# Binder design against a Moraxella DNA methylase domain protein

The target is a DNA methylase adenine-specific domain-containing protein from Moraxella.

Target sequence: MYNFIKTLTDSKDKTELKTKEFAEVTTPLWLVQKQLDLIPPDERLNLNSKVLDPCTGDGRYLMMYLMNRLTVIKCPNDLYQAISTLHGIELQAVNVARARHNLYLCTKFIAQSKGLAVDFDKVKKILAKNIHQGSFIKKDKK

Starting minibinder: MKKDKKIAKKLLKKFKNSPYYTVAKRYAFLVIHYEKTDKKRAEKILKELKKFLEEHKDEFPDKN

Predicted starting complex, target first:
């Protein structure tokens, strides 16, 4: 699954890197995992634990989080629960769409690899609800 | 004394024009997330954020 995620993150649109508004260094996957390692393993493996990516981008943090849960995803309901607890906030609509699509492709990869009969319309609805345009600071005030 | 949440938000503002703002946001969120439920973990993550800032201070856009 790591190599699959890498193919999705390496195909990022160069337009995002050319504008001054997108002059951020994209977080390499090893640094994403280093940040995830700060979360207790039992929390990361618990499908009821909610996670928020305050700057979702192409979805790499959430994709790596989903990969960390792979061993506890044994049936379609486990997959629905795993993605239902993933939440993302992203400033730019183009990145919201990219993150939703990349996570959708990750769920297809998992379903195919594990032989799960997954309802992908349900997957799309969960991702559309949970990954949305917004600002981390505004939502943190509550 | 300042809460870890307030310190993390202050450090995040220092990264605002940095190419590492995304990384700093995730560290700051984790500090905020654990501040009330696992204070030792929040303090560890805050130390990691401070270390990251120091390691990359010369790569900030405002210095280039």
């Amino acid at each position: 699954m790591y190599n699959f995620i890498k193919t999705l993150t390496d195909s990022k649109d160069k337009t995002e890197l050319k504008t001054k508004e997108f002059a951020e260094v994209t977080t390499p996957l090893w640094l994403v995992q280093k940040q995830l390692d700060l979360i207790p393993p039992d929390e990361r493996l618990n499908l009821n634990s909610k996670v928020l990516d305050p700057c979702t981008g192409d979805g790499r943090y959430l994709m790596m989080y989903l990969m960390n849960r792979l061993t506890v995803i044994k049936c379609p309901n486990d997959l629905y629960q795993a993605i239902s607890t993933l939440h993302g906030i992203e400033l730019q609509a183009v990145n919201v769409a990219r993150a939703r699509h990349n996570l959708y492709l990750c769920t297809k990869f998992i379903a195919q690899s594990k032989g799960l009969a997954v309802d992908f319309d349900k997957v799309k609805k969960i991702l559309a609800k949970n990954i949305h345009q917004g600002s981390f600071i505004k939502k943190d005030k509550k | 004394m300042k809460k870890d949440k307030k310190i993390a938000k202050k450090l995040l503002k220092k990264f605002k024009n940095s190419p590492y703002y995304t990384v700093a946001k995730r560290y700051a969120f984790l500090v905020i997330h654990y501040e009330k439920t696992d204070k030792k973990r929040a303090e560890k993550i805050l130390k990691e954020l401070k270390k990251f800032l120091e390691e990359h201070k010369d790569e900030f856009p405002d210095k280039n």

All structures and binding effects described here are computed, not measured.

## The surface around target Asp53 and Pro54

The variant K5E/R26V/F29L has weaker predicted binding than the starting design, which remains the template. Binder Arg26, in helix 2, forms a salt bridge with target Asp53 and hydrogen bonds to Thr27 and the Cys55 backbone. Valine can only pack, which probably explains the loss. Binder Leu29 keeps the partners of Phe29, and position 5 makes no steady contact.

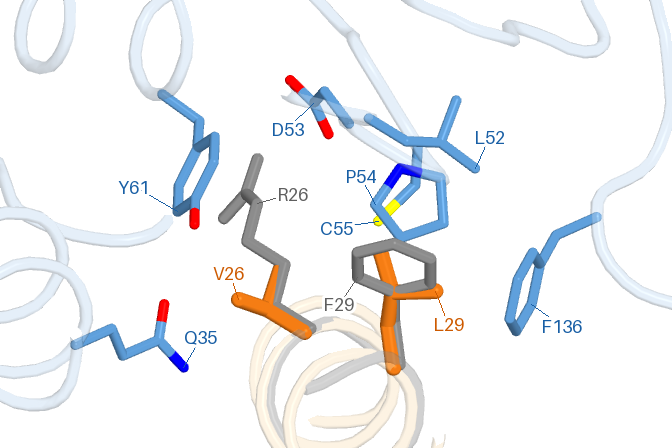
R26V and F29L near target Asp53, Pro54 and Phe136, with old side chains gray, new ones orange and target residues blue. Each close-up shows one of several predicted models, with close polar atoms joined by dashes; the text counts only contacts that most of the models share.

With K9T/Y20F/E48Y/F52N, computed binding goes down. The original residues only graze the target, with binder Glu48 near target Lys34 and Leu38, and binder Phe52 near target Leu31. No replacement holds a steady contact, and a new hydrogen bond from binder His33 to target Glu43 evidently does not compensate.

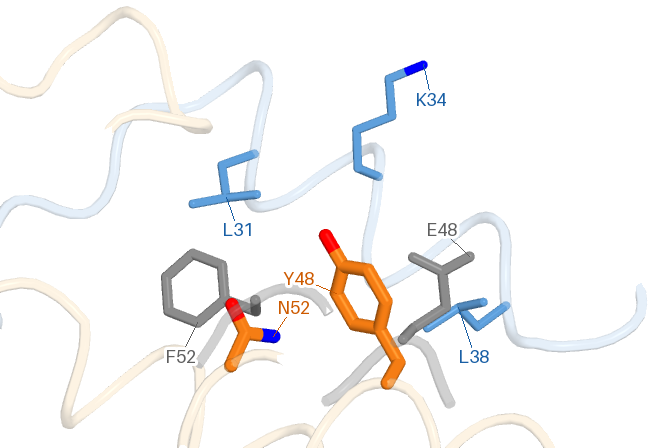
E48Y and F52N beside target Leu31, Lys34 and Leu38.

K25R/L30V/R41K/E48Q is predicted to destabilize the complex severely, leaving no reliable binding mode. In the template, binder Leu30 lies against target Leu38 and Ile39, and binder Arg41 hydrogen bonds to the Leu38 backbone. Shorter side chains may fall short of both, though no swap is tested alone.

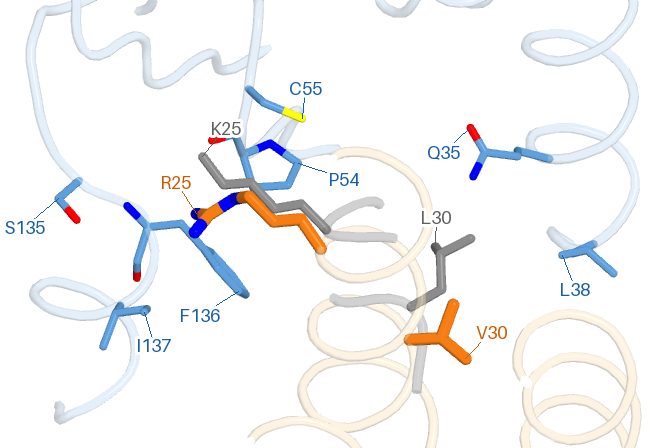
K25R and L30V, overlaid on the template's pose, near target Leu38, Pro54 and Cys55.

Predicted binding is also far weaker for V23W/F29L/E48R, whose placement is uncertain. Binder Val23 sits against target Thr27 and Leu31, with its backbone bonded to Gln35, so tryptophan may be too bulky there.

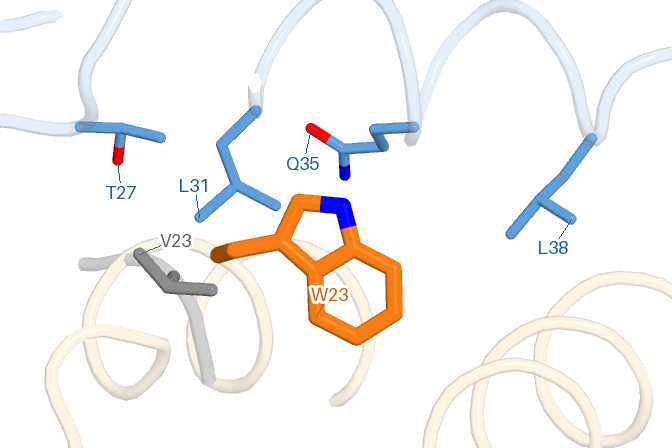
V23W beside target Thr27, Leu31 and Gln35.

V23A/K25M/R26H is predicted to boost binding and becomes the template. Binder Met25 keeps lysine's contacts with target Pro54 and Cys55 and adds Phe136 and Ile137, a greasy patch suited to its flexible, nonpolar chain. Binder His26 trades the salt bridge for a hydrogen bond to target Asp53, while Ala23 gives up packing but retains the backbone bond to target Gln35. Binder His33 also bonds to target Glu43, and binder Phe52 settles against target Leu31. The swaps share the credit.

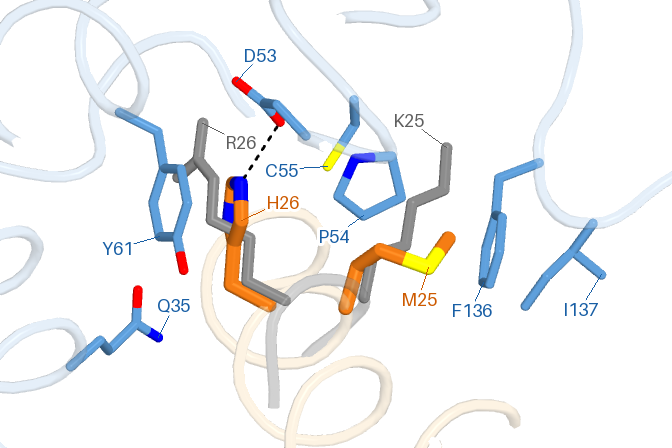
R26H and K25M among target Asp53, Pro54, Phe136 and Ile137.

## The central helix and its neighbors

Computed binding drops sharply with K16S/P19E/L30I/R41S, and the model cannot place the binder convincingly. Serine is probably too short to replace binder Arg41 against target Leu38 and Pro40. The swaps also disturb binder Leu30, next to target Ile39, and the loop before helix 2.

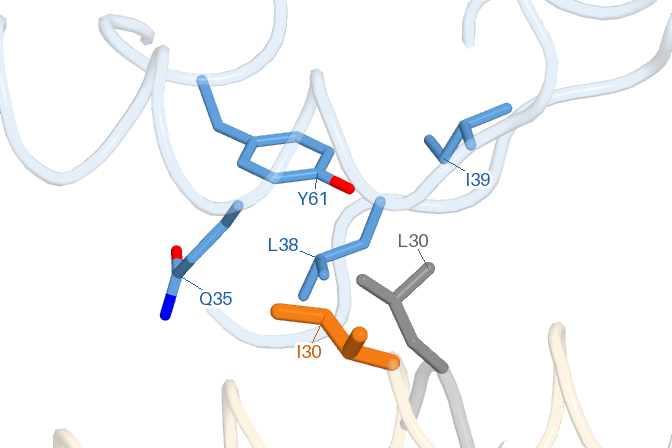
L30I, overlaid on the template's pose, near target Leu38 and Ile39.

Y21E/T22E/H26D/H33D makes the modelled interaction much weaker, with no dependable pose. Binder His26 and His33 had hydrogen bonded to target Asp53 and Glu43. Putting acids opposite those acids likely turns attraction into repulsion.

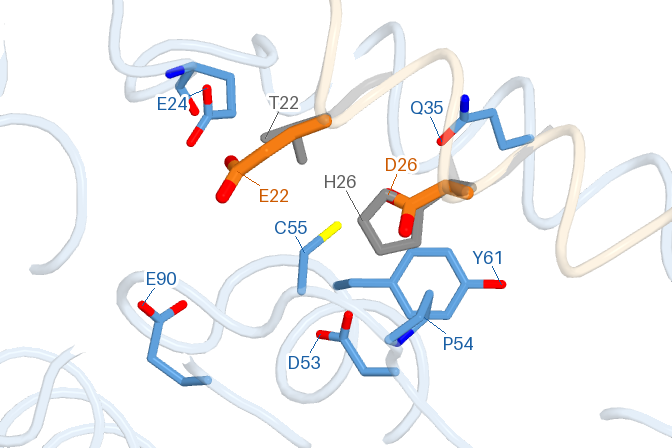
H26D and T22E, overlaid on the template's pose, near target Glu24, Asp53 and Cys55.

For M25V/Y34Q/E48W/F52Y, predicted binding is far weaker and the docking unresolved. Valine lacks the reach of binder Met25 toward target Phe136 and Ile137. Glutamine removes the ring of binder Tyr34, which rests on target Pro40 and bonds to Glu43. Either could matter, as could the two swaps in helix 3.

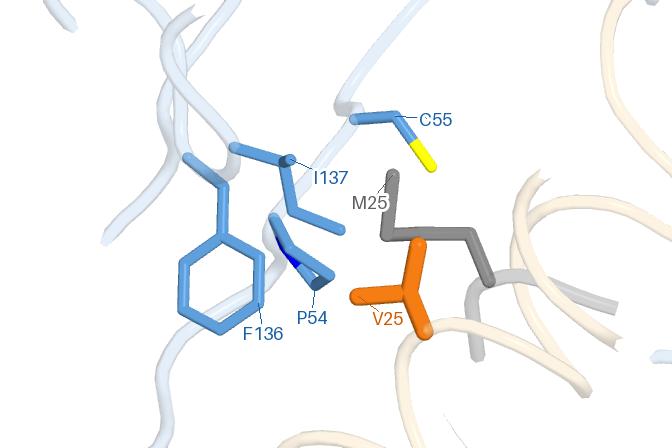
M25V, overlaid on the template's pose, by target Pro54, Cys55, Phe136 and Ile137.

H26D/K63N is predicted to diminish binding. Binder Asp26 loses the histidine's hydrogen bond and packing and brings a negative charge close to target Asp53, the likeliest cause. Binder position 63 also lets go of target Phe22, and binder Tyr34 slips off target Pro40.

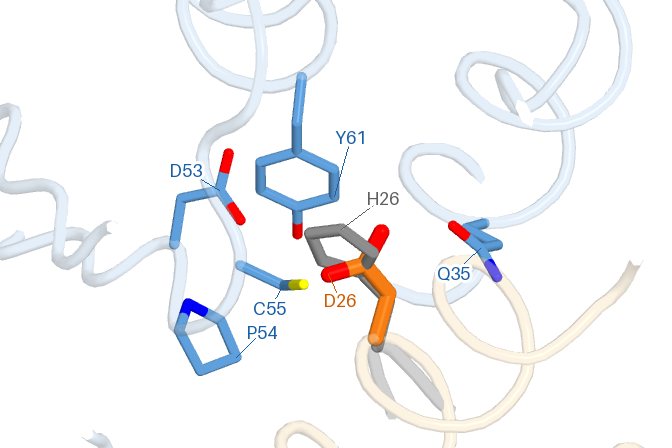
H26D facing target Asp53, Pro54 and Tyr61.

Under M25F/Y27D/L30Q, computed binding falls steeply and no clear pose emerges. Binder Tyr27 had covered target Gln35 and Leu38, and binder Leu30 had met target Ile39. Polar replacements suit this largely nonpolar surface poorly, and a rigid ring at binder position 25 may add strain.

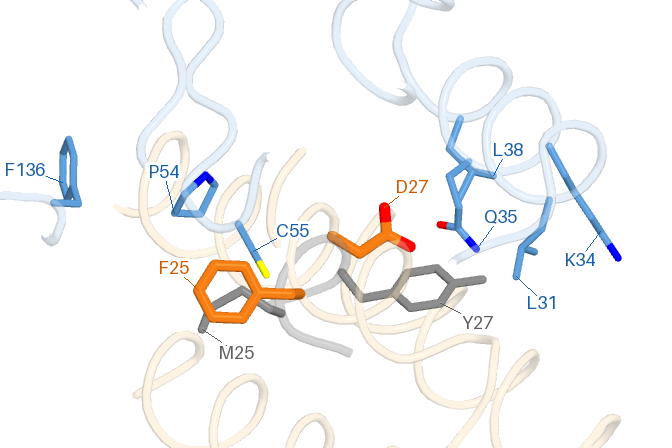
M25F and Y27D near target Gln35, Leu38, Pro54 and Phe136.

The modelled interaction gets weaker with L30F/H33K/I45A/K63R. Binder Phe30 spreads from target Ile39 onto Gln35 and Leu38, and binder Lys33 turns a hydrogen bond with target Glu43 into a salt bridge. However, binder Ala45 largely abandons isoleucine's packing on target Leu38, and Arg63 loses target Phe22. Those losses may outweigh the gains.

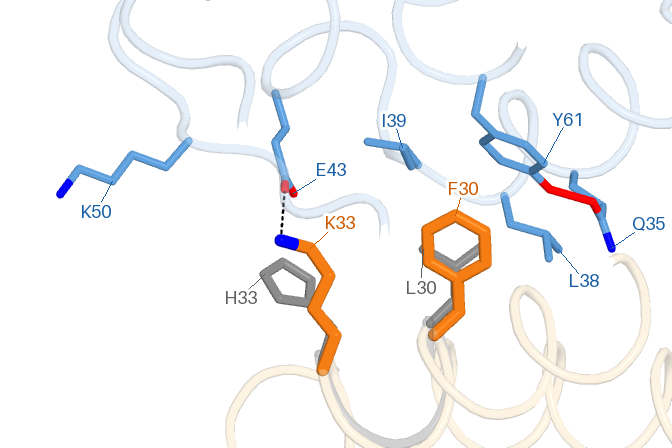
L30F and H33K near target Leu38, Ile39 and Glu43.

## The binder's loops and the target's Phe136 patch

Predicted binding is stronger with D4S/S18T, which becomes the template. Binder position 4 has no steady contact before or after, and loop position 18 merely shifts from brushing target Phe22 to brushing Val25. Binder His33 even loses its bond to target Glu43, so the contacts do not explain the gain.

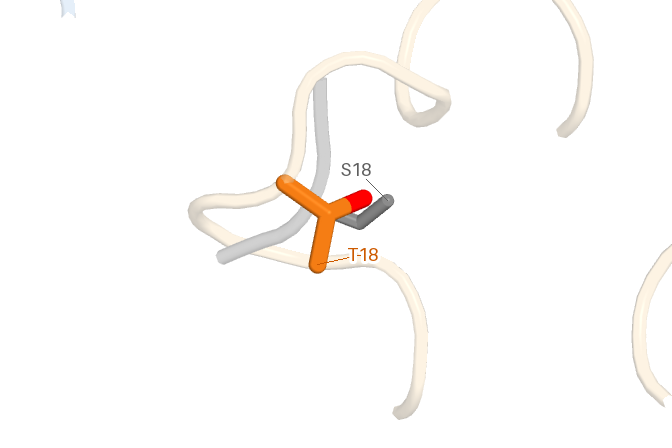
S18T, with no target residue close enough to be drawn.

T18N/L30I sends computed binding down. Binder Asn18 loses the faint touch on target Val25, and Ile30 meets target Gln35 instead of Ile39. Although binder His33 regains its bond, packing is lost from binder Met25 to target Ile137, His26 to Pro54 and Glu48 to Leu38. Isoleucine's branching near the backbone may shift how the helix sits.

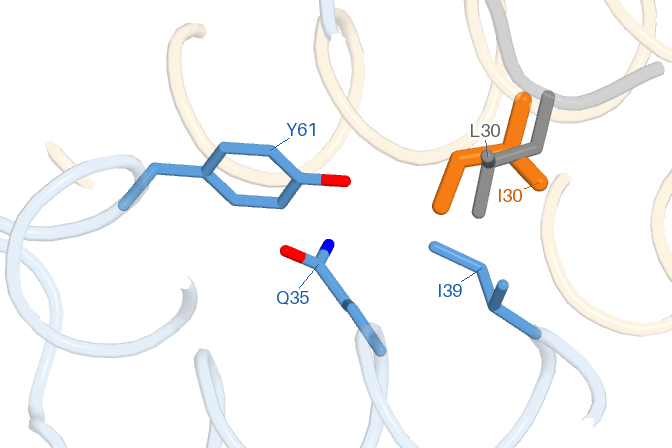
L30I among target Gln35, Ile39 and Tyr61.

T22D/M25E/H26D/F29E is predicted to destabilize the complex greatly, and no credible pose remains. The old binder residues cover target Leu52 through Cys55, along with Phe136 and Ile137. Acids there would bury charge against mostly nonpolar groups and probably repel target Asp53.

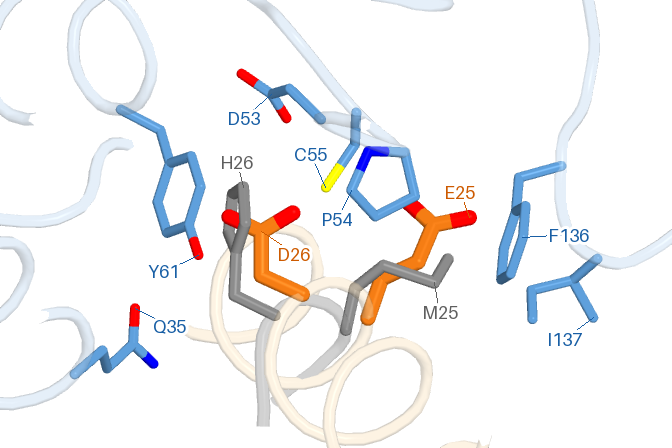
H26D and M25E, overlaid on the template's pose, near target Asp53, Pro54 and Ile137.

Computed binding goes up with K9L/T22A/F29H/F52Y, making it the template. Binder His29 still packs against target Leu52 and Pro54. It loses Phe136 but adds a hydrogen bond to the Leu52 backbone, which phenylalanine's ring cannot make. Binder Leu9 grazes target Ile137, Tyr52 stays on target Leu31, and His33 again bonds to target Glu43. Binder Ala22 forfeits threonine's bond to the target Val25 backbone, apparently an affordable loss.

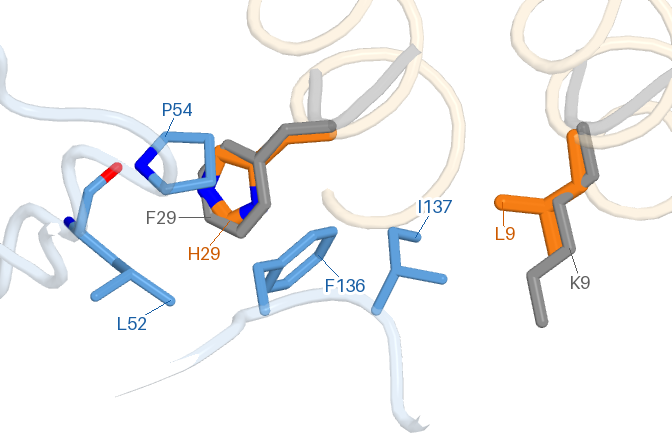
F29H and K9L near target Leu52, Pro54, Phe136 and Ile137.

K2S/E35A/K44I/F60L is predicted to stabilize the complex and is carried forward. None of the new residues steadily touches the target, and binder Lys44 had only skimmed target Leu38. Binder His29 now reaches target Phe136, so any benefit is probably indirect.

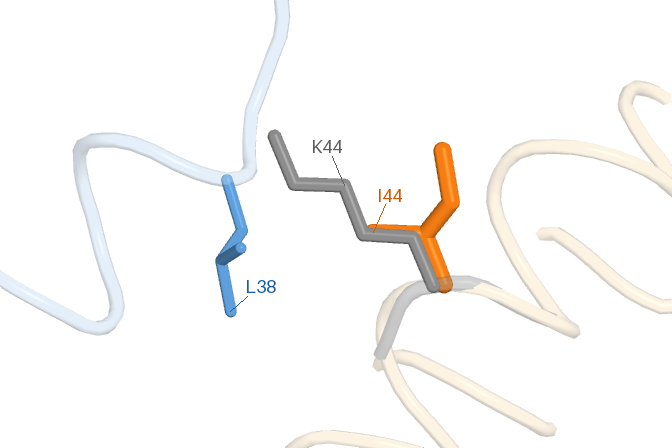
K44I near target Leu38.

With M25E/Y27M/I45V/K63D, predicted binding is much weaker and the pose cannot be trusted. Binder Glu25 would put charge on the target's Phe136 and Ile137 patch, while the swaps at binder Tyr27 and Ile45 reduce the bulk around target Leu38. Their separate effects are unknown.

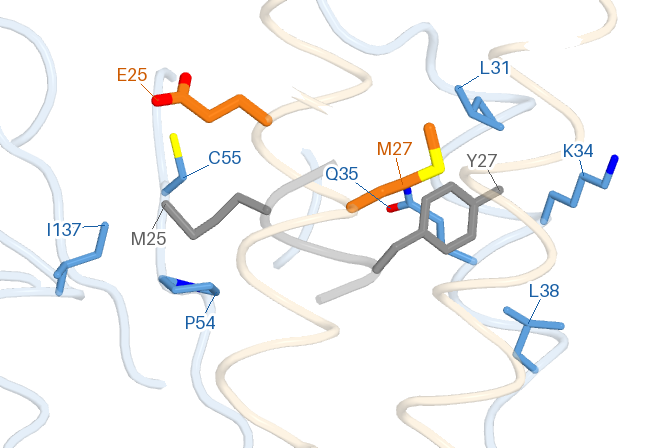
M25E and Y27M near target Gln35, Leu38, Pro54 and Ile137.

## What the target favors

The best design combines V23A/K25M/R26H, D4S/S18T, K9L/T22A/F29H/F52Y and K2S/E35A/K44I/F60L. Its predicted binding is far stronger than that of the start, and its interface is modelled with confidence.

Final minibinder: MSKSKKIALKLLKKFKNTPYYAAAMHYAHLVIHYAKTDKKRAEIILKELKKYLEEHKDELPDKN

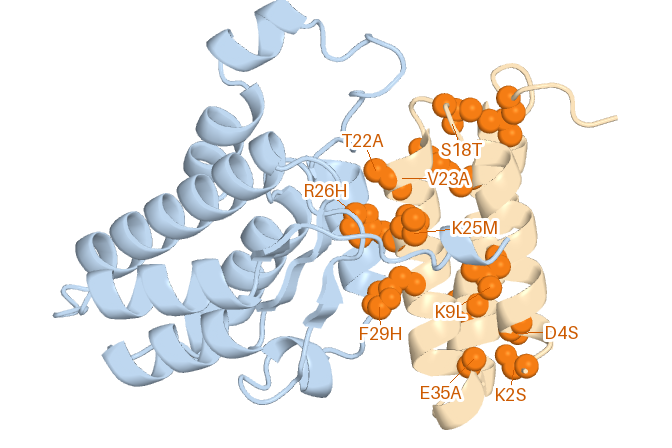
The final complex, with the target pale blue, the binder pale orange and side chains that differ from the start as orange spheres.

The predictions favor an interface carried by binder helix 2. Position 25 suits a long, flexible, nonpolar side chain, with methionine spanning target Pro54, Cys55, Phe136 and Ile137. Position 26 suits a hydrogen bond donor for target Asp53, and histidine at 29 combines packing with a bond to the target Leu52 backbone. Alanine fits at binder position 23, where the backbone bonds to target Gln35.

Around target Leu38, Ile39 and Pro40, the models favor keeping binder Tyr27, Leu30, Tyr34, Arg41 and Ile45. Binder His33 and Tyr34 supply hydrogen bonds to target Glu43. In helix 3, binder Glu48 pairs with target Lys34, and an aromatic ring at binder position 52 covers target Leu31. Binder Lys51 lies close to target Lys34, a possible repulsion that remains untested.

The predictions argue against acids on the binding face of helix 2, especially opposite target Asp53, and against great bulk at binder position 23. Every variant that replaces binder Met25, Leu30 or Arg41 has weaker computed binding. Because swaps always come in groups, these single-position preferences remain inferences.